Designing a nanobody against an HTH asnC-type domain-containing protein

The target is an HTH asnC-type domain-containing protein, or possibly one domain of it: MQLDRFDKQILEILTHEDLNLNELSERINLSVSSVHRRIKLLIEANVMTSLKREINYAKLGFKLHILLQVSLSKHDSETFDVFLAEIESIAEVINAYLVTGQSADFIVELVAKDMENYSEILLRRIAKIDNVTALHSSFVIKKYDVFNCHSMLSHI

The starting binder is a nanobody (VHH): ELQLVESGGGLVQAGGSLTVSCAASGFTYPIFGEGWSRQAPGKERELVAAIYRSGSTEYADTVKGRFTISRDNAKNTLYLQMNSLKPEDTAMYYCAKFVFRGGSTPFYWGQGTQVTVSG

This is the structural model for those sequences.
Amino acid sequence: MQLDRFDKQILEILTHEDLNLNELSERINLSVSSVHRRIKLLIEANVMTSLKREINYAKLGFKLHILLQVSLSKHDSETFDVFLAEIESIAEVINAYLVTGQSADFIVELVAKDMENYSEILLRRIAKIDNVTALHSSFVIKKYDVFNCHSMLSHI
Amino acid sequence: ELQLVESGGGLVQAGGSLTVSCAASGFTYPIFGEGWSRQAPGKERELVAAIYRSGSTEYADTVKGRFTISRDNAKNTLYLQMNSLKPEDTAMYYCAKFVFRGGSTPFYWGQGTQVTVSG
């Protein structure tokens, strides 16, 4: 799929802002129908793969943001699928990443209200998962939004 | 390196009592939460009891009123007092600790202690 400047503008805006079709139309100076058609094509081409709204969990009382490193004793796809099924059942989990280049196999992104709530999640839900051999928590102190979509899209 | 050593398991008759303990050997770390899990043959591992940094406790429904978790900070030892034991309490009992360790927060498990309740 070849992206023109309007397609790039739509992608750049939607990665930073939650605008409806009318607001996008006004920002870009295209008709609502043209913006709608372009978004439909981006989705059909699988260039735009998520329409999820981002929640500010800190404002809802989730004071902790955690990157949990998980090591597994077995490294086959069946073991990974079982692990992911268990993780997907945990409401506080927001993302999971299969990684290379370190001792951990997964990085699991979670939120929690406080250390007691997080300790409960670990003790009750995660530590019991078959084949888990190590857990190490990193607490996010600050998240920086440093992505420059315009710079990246200019190389397409 | 922190190691967790469970002890106090054994054979006990139904209706009896037993205390299992978990001693942390090596360097002492601040603890955020700790607890006891159990696993019977062919069954899923389950959390039995937990005690958190605040001192609040949590118990599985199957053990409420019969089991008591406690901590001796001076000995760096976690205890599980098990009363009115039933054959279905037969399992390997594992302790676990979530600790702060110099810029990381590792989670540790012990190797377990066997509790067998005969009817």

Numbering runs sequentially along each chain shown. Every residue named here from 115 upward is the target's, and the rest are the binder's. The site joins a helix, bearing hydrophobic M115, L122 and L123 and charged E116, E120 and R124, to a strand running from T133 to F139. The binder's CDR1 and CDR2 loops meet the helix, CDR3 spans helix and strand, and framework residues add packing. All structures and effects on binding are computed, not measured.

The first variant makes E58D and F98H. In CDR2, E58 forms a salt bridge with target R124 but rests against the like-charged E120, while F98 in CDR3 touches M115, Y118, S119, L122 and S137. Does the pair favour binding or disfavour it?

It is predicted to favour it, and this becomes the running best. The shorter D58 keeps the salt bridge and no longer presses on E120, though it remains close. H98 keeps the helix contacts and adds a hydrogen bond to S119. Either change may offset the accompanying loss of hydrogen bonds from T105 and F107 to the target strand.

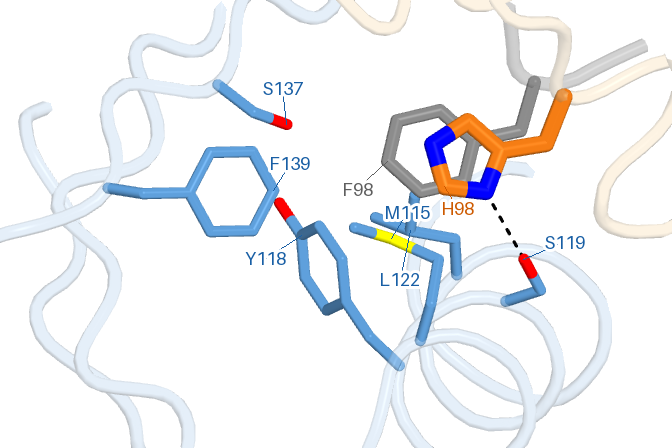
F98H is shown with target M115, Y118, S119 and L122, with the old side chain gray, the new one orange and target residues blue. Only one of the repeated predictions is pictured each time, with dashes for its possible hydrogen bonds; the description keeps to bonds found in a majority of the models.

Take I31T with S56R. I31 in CDR1 has no lasting contact with the target, and S56 in CDR2 only grazes E116. Do these changes leave binding unchanged?

No, predicted binding goes up, and both are kept. R56 forms salt bridges with target E116 and E120, and framework E44 gains one with K128. T31 still makes no stable contact, so the likelier cause is a long, positive side chain reaching the helix's acidic patch.

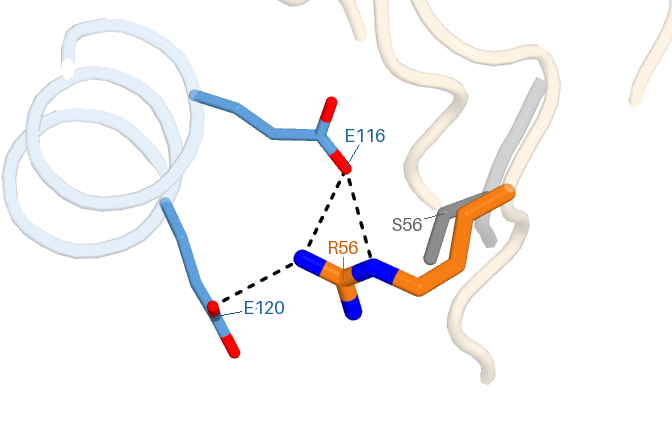
S56R is shown beside target E116 and E120.

Now consider F32Y and G35E in CDR1, where F32 rests on target M115 and G35 brushes L123. What outcome would you predict for complex formation?

It is predicted to be strongly disfavoured, and the pair is dropped. No reliable binding arrangement emerges, so there are no new contacts to read. A charged glutamate may fit poorly in a glycine's space near L123, but the two changes are not separated here.

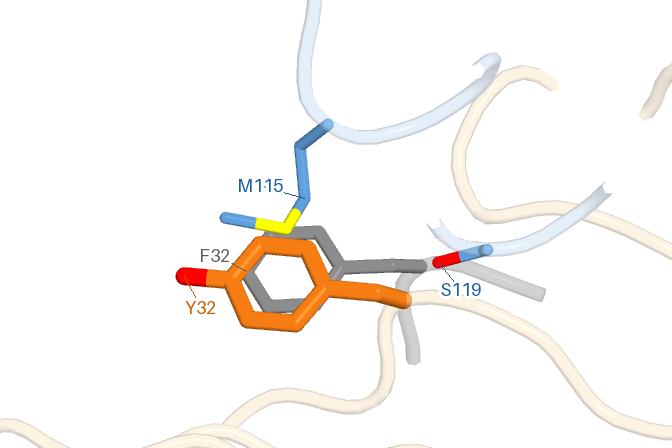
F32Y is shown with target M115 and S119.

Another variant combines F32Y, E34M, R56K and D58W. F32 contacts target M115, E34 grazes L123, R56 pairs with E116 and E120, and D58 pairs with R124. Is binding favoured or disfavoured?

It is heavily disfavoured in the prediction, so the running best stands. The binder cannot be placed with confidence. Tryptophan removes the charge that paired with R124, and lysine may span two glutamates less well than arginine, though any of the four changes could be responsible.

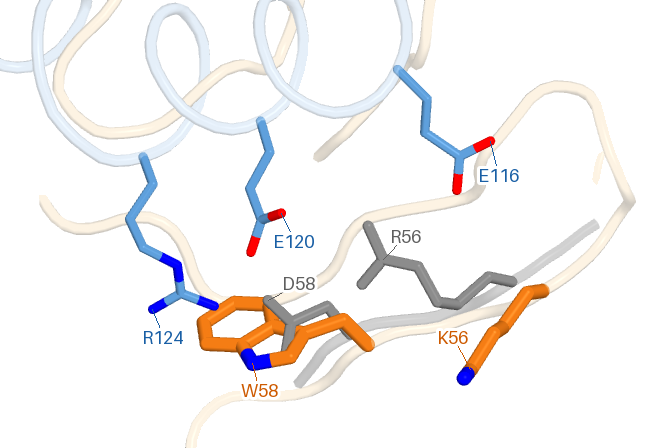
R56K and D58W are laid onto the earlier design's pose beside target E116, E120 and R124.

P106S alters a CDR3 proline that has no persistent target contact in the running best. Does it leave binding as it was?

No, modelled binding improves, and S106 is carried forward. The serine hydrogen-bonds to target H136. Its neighbours regain their backbone pairing, T105 with S137 and F107 with L135, and T105 makes a further hydrogen bond to S137. Proline restricts backbone geometry, so replacing it probably lets this stretch lie along the target strand.

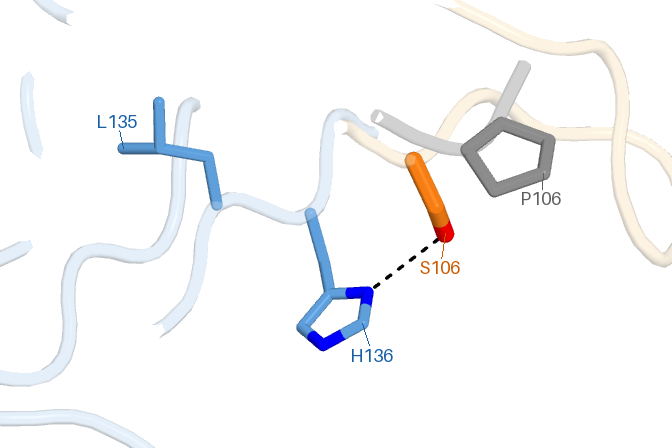
P106S is shown next to target L135 and H136.

F107Y adds a hydroxyl to a CDR3 ring that sits among target L122, L123, A127 and L135. How should complex formation respond?

It is predicted to be sharply disfavoured, and F107 stays. Y107 touches the same residues and keeps the backbone bond to L135, but framework W109 loses its packing and hydrogen bond with A127. The likely difficulty is burying a polar hydroxyl in a hydrophobic pocket with little spare room.

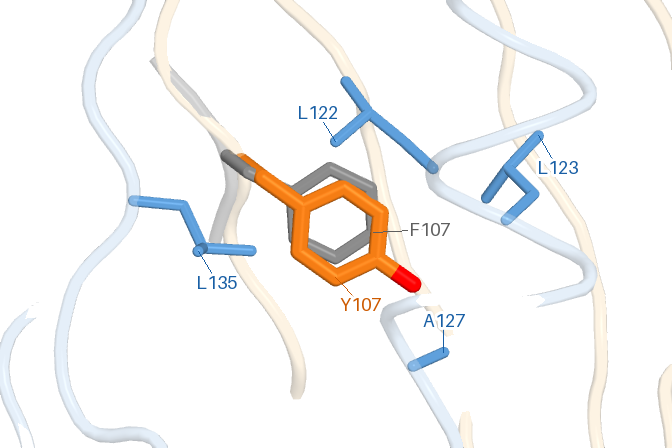
F107Y is shown among target L122, L123, A127 and L135.

Suppose G33Y, R56Y, H98L and F107I are made together. G33 lightly touches target S119 and L123, R56 bridges the acidic patch, H98 hydrogen-bonds to S119, and F107 fills the hydrophobic pocket. Does this set help binding or hinder it?

It is expected to hinder it greatly, and is discarded. No convincing complex is found. The new side chains cannot supply the salt bridges of R56 or the hydrogen bond of H98, and Y33 may crowd the helix, but no single cause can be identified.

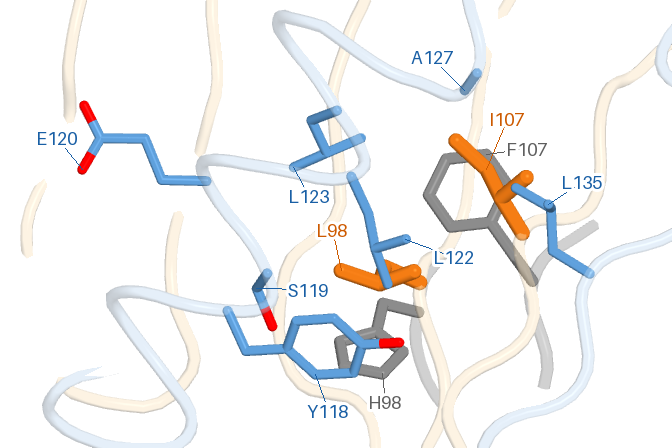
H98L and F107I are laid onto the earlier design's pose near target S119, L122, L123 and L135.

Next come D58E and H98L. D58 now lies near target E120 without a salt bridge, while H98 touches M115, Y118 and L122 and hydrogen-bonds to S119. Is binding unchanged?

No, computed binding falls steeply, and neither change is kept. E58 gains a salt bridge with R124, but L98 touches only S119 and L122 and has no hydrogen bond. T105 also loses M115, and W109 its bond to A127. Since leucine is nonpolar and covers less of the helix, position 98 is the likelier culprit.

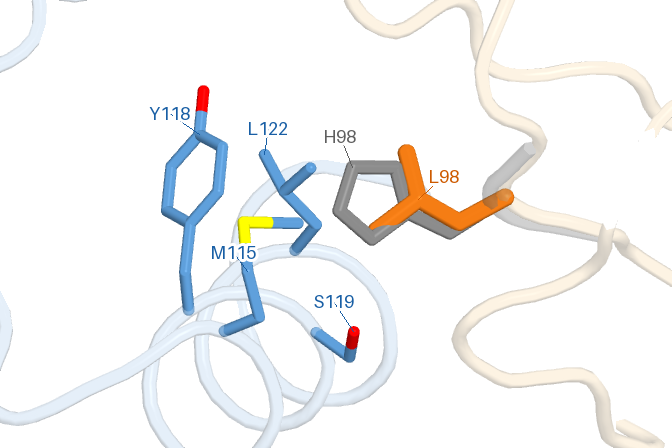
H98L is shown against target M115, Y118, S119 and L122.

R56H and A96Y replace the arginine paired with target E116 and E120 and a CDR3 alanine that just reaches L123. What do you predict for complex formation?

It is predicted to be much less favourable, so the running best is retained. The variant has no dependable placement on the target. Histidine is shorter than arginine and mostly neutral, and tyrosine may be too large for position 96, so either could account for the result.

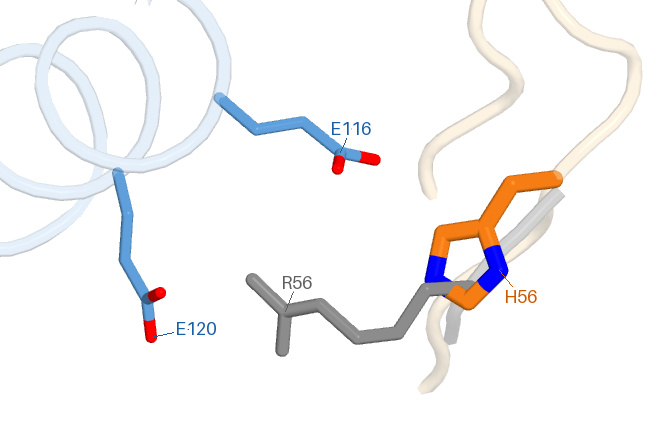
R56H is shown with target E116 and E120.

Within CDR3, consider G103Y and T105S. G103 has no regular target contact, whereas T105 touches M115 and F139 and hydrogen-bonds to S137. Do they favour binding or disfavour it?

Neither, it seems: predicted binding is about the same, and they are not adopted. Y103 only skims F139. S105 loses M115 but keeps F139 and the bonds to S137, which suggests that the strand contacts are what matter here.

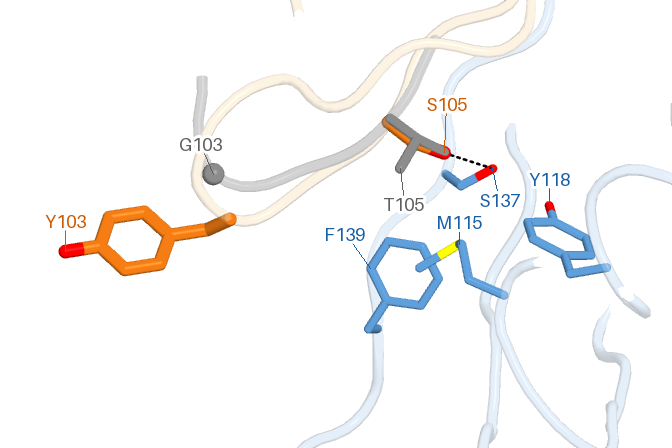
T105S and G103Y are shown with target M115, Y118, S137 and F139.

Now T105S is made alone, removing a methyl group from the residue that meets target M115, S137 and F139. Does it leave binding unchanged?

Yes, essentially unchanged in the prediction, and the running best keeps T105. S105 holds on to S137 and F139 and adds a backbone hydrogen bond to H136, while its M115 contact and the bond from W109 to A127 disappear. The methyl group appears dispensable.

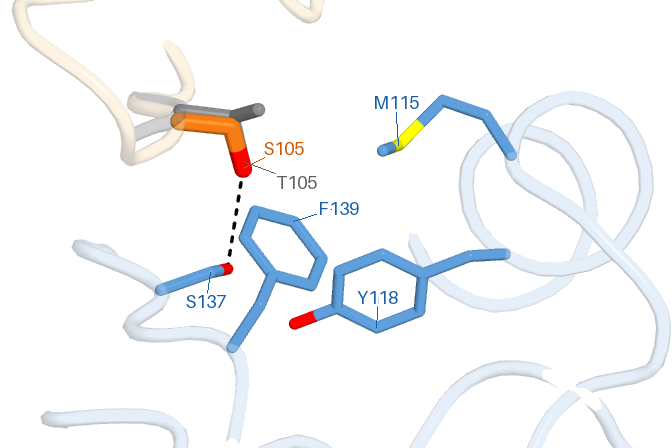
T105S is shown near target M115, Y118, S137 and F139.

A further variant carries E34Y, S54K, D58N and T105W. E34 brushes target L123, S54 hydrogen-bonds to E116, D58 lies near E120, and T105 pairs with S137 between M115 and F139. What happens to complex formation?

It is predicted to be strongly disfavoured, and all four are dropped. There is no trustworthy complex to inspect. A bulky tryptophan at 105 could disrupt the strand pairing, although the other changes may contribute.

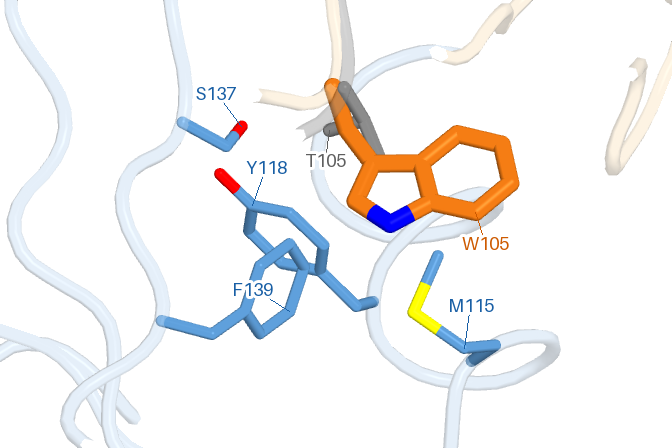
T105W is shown with target M115, Y118, S137 and F139.

Pair G33A with T105S. G33 in CDR1 sits just within reach of target S119 and L123, and T105 contacts M115, S137 and F139. Is this favourable or unfavourable for binding?

Apparently neither, as modelled binding hardly moves and the running best stands. A33 touches the helix as lightly as glycine does, S105 retains the strand contacts, and H98 loses M115. Position 33 seems to have room for a methyl group without gaining from it.

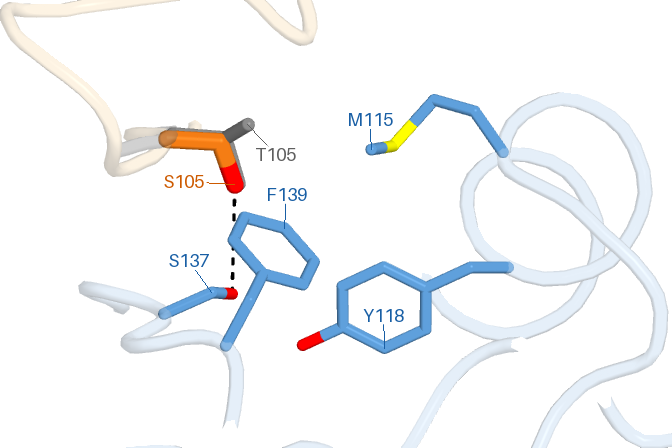
T105S is shown alongside target M115, Y118, S137 and F139.

Now combine F32Y, S104R, T105S and F107L. F32 rests on target M115, S104 hydrogen-bonds to the backbone of S137, T105 pairs with that same residue, and F107 occupies the pocket of L122, L123, A127 and L135. Does binding stay the same?

No, predicted binding rises, and all four enter the running best. Y32 keeps M115, R104 grazes S137 through F139, and S105 preserves the strand pairing. L107 loses L122 but keeps the rest of the pocket and the backbone bond to L135. Elsewhere, F100 gains contact with F139, while H98 loses M115 and W109 its bond to A127.

The contacts do not single out a cause. Leucine plausibly suits the pocket because it is wholly nonpolar. The result also suggests that F32Y alone does not explain the earlier setbacks, and that the W109 hydrogen bond is not essential.

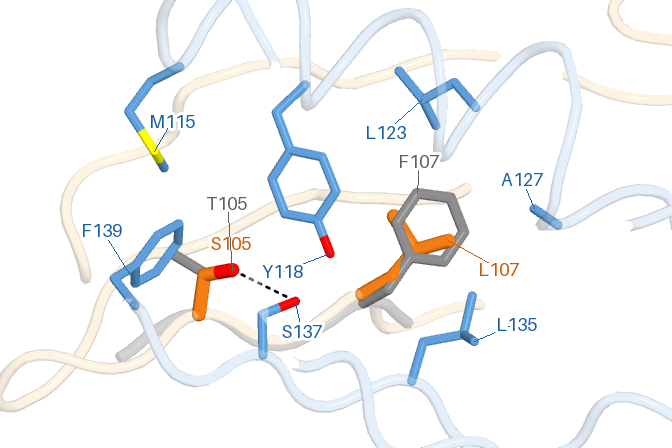
T105S and F107L are shown with target M115, L123, A127, L135, S137 and F139.

S106F puts an aromatic ring in place of the serine that hydrogen-bonds to target H136. What is the likely effect on complex formation?

It is predicted to be largely unaffected, and S106 stays. F106 lies against H136, apparently trading a hydrogen bond for comparable packing. This supports the idea that the earlier gain here comes mainly from removing proline.

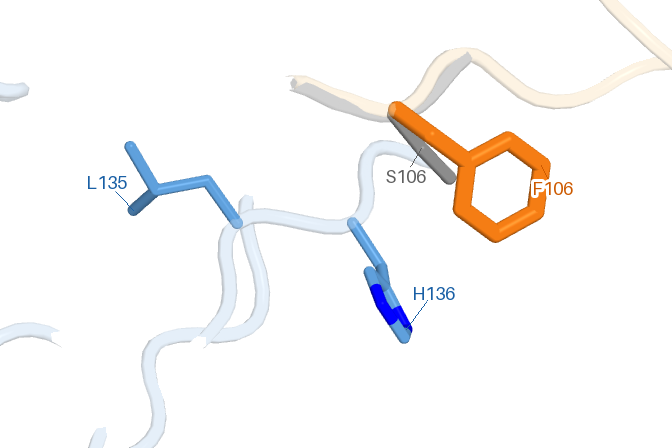
S106F is shown beside target L135 and H136.

Y52S shrinks a CDR2 tyrosine that lies across target E116, S119 and E120. Does it favour binding or disfavour it?

It is predicted to disfavour it, so Y52 is kept. S52 reaches only E116. The backbones of R53 and S54 gain hydrogen bonds to E116, but these seem not to replace the ring's broad contact with the helix.

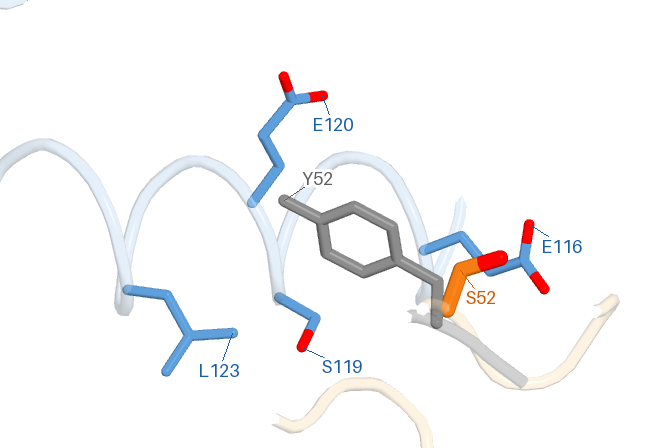
Y52S is shown with target E116, S119, E120 and L123.

Consider G33D, A50D, G103A and R104S, all at points of light contact. G33 is near target S119 and L123, A50 in CDR2 near L123, G103 near F139, and R104 near S137 through F139. Do they leave binding unchanged?

No, computed binding goes down, and the variant is set aside. D33 hydrogen-bonds to S119, D50 touches L123 and forms a salt bridge with R124, and A103 makes a backbone bond with F139, while S104 remains peripheral. However, Y32 loses M115 and L47 loses L123. Lost hydrophobic packing and the cost of partly burying carboxylates may outweigh the new bonds.

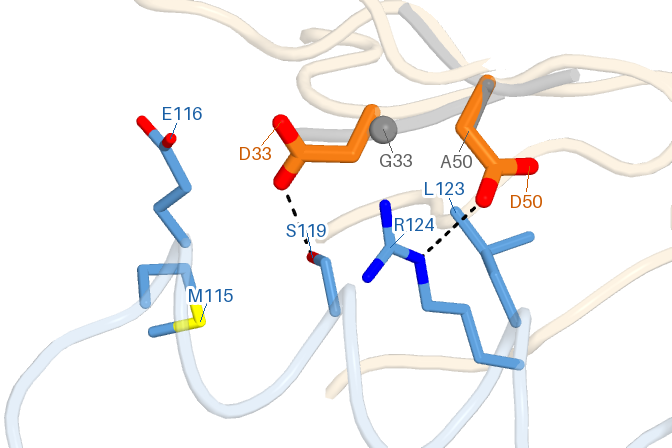
G33D and A50D are shown with target M115, S119, L123 and R124.

The best design overall carries I31T, F32Y, S56R, E58D, F98H, S104R, T105S, P106S and F107L: ELQLVESGGGLVQAGGSLTVSCAASGFTYPTYGEGWSRQAPGKERELVAAIYRSGRTDYADTVKGRFTISRDNAKNTLYLQMNSLKPEDTAMYYCAKHVFRGGRSSLYWGQGTQVTVSG

It is predicted to bind far better than the starting nanobody, with moderate confidence in the modelled interface.

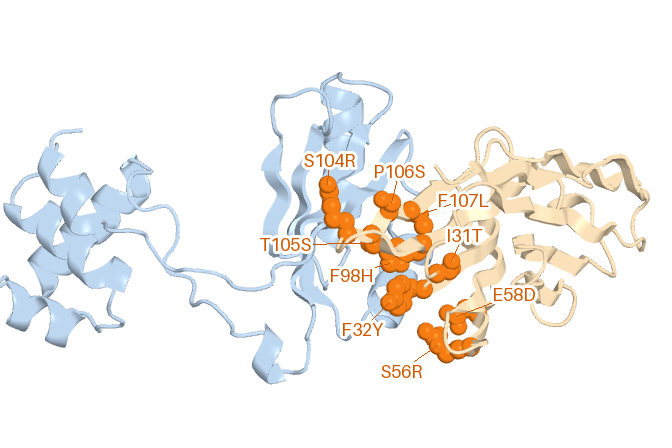
The final complex is shown with the target pale blue, the binder pale orange and the side chains that differ from the start as orange spheres.

Along the target strand, the predictions favour a CDR3 whose backbone pairs with L135 and S137. That suggests serine or threonine at binder position 105, serine or phenylalanine in preference to proline at 106, and a nonpolar leucine or phenylalanine at 107. F100 and W109 add packing at either end.

Along the helix, they favour arginine at 56 for target E116 and E120, tyrosine at 52 for broad contact, and histidine at 98 for both packing and a hydrogen bond to S119. An aromatic residue at 32 covers M115, L47 covers L123, and an acidic residue at 58 can pair with R124.

They argue most directly against tyrosine at 107 and serine at 52. Less certainly, because these come in combinations, they discourage leucine at 98, replacing R56, tryptophan at 105, and bulky or acidic side chains at the small positions facing L123 (33, 35, 50 and 96).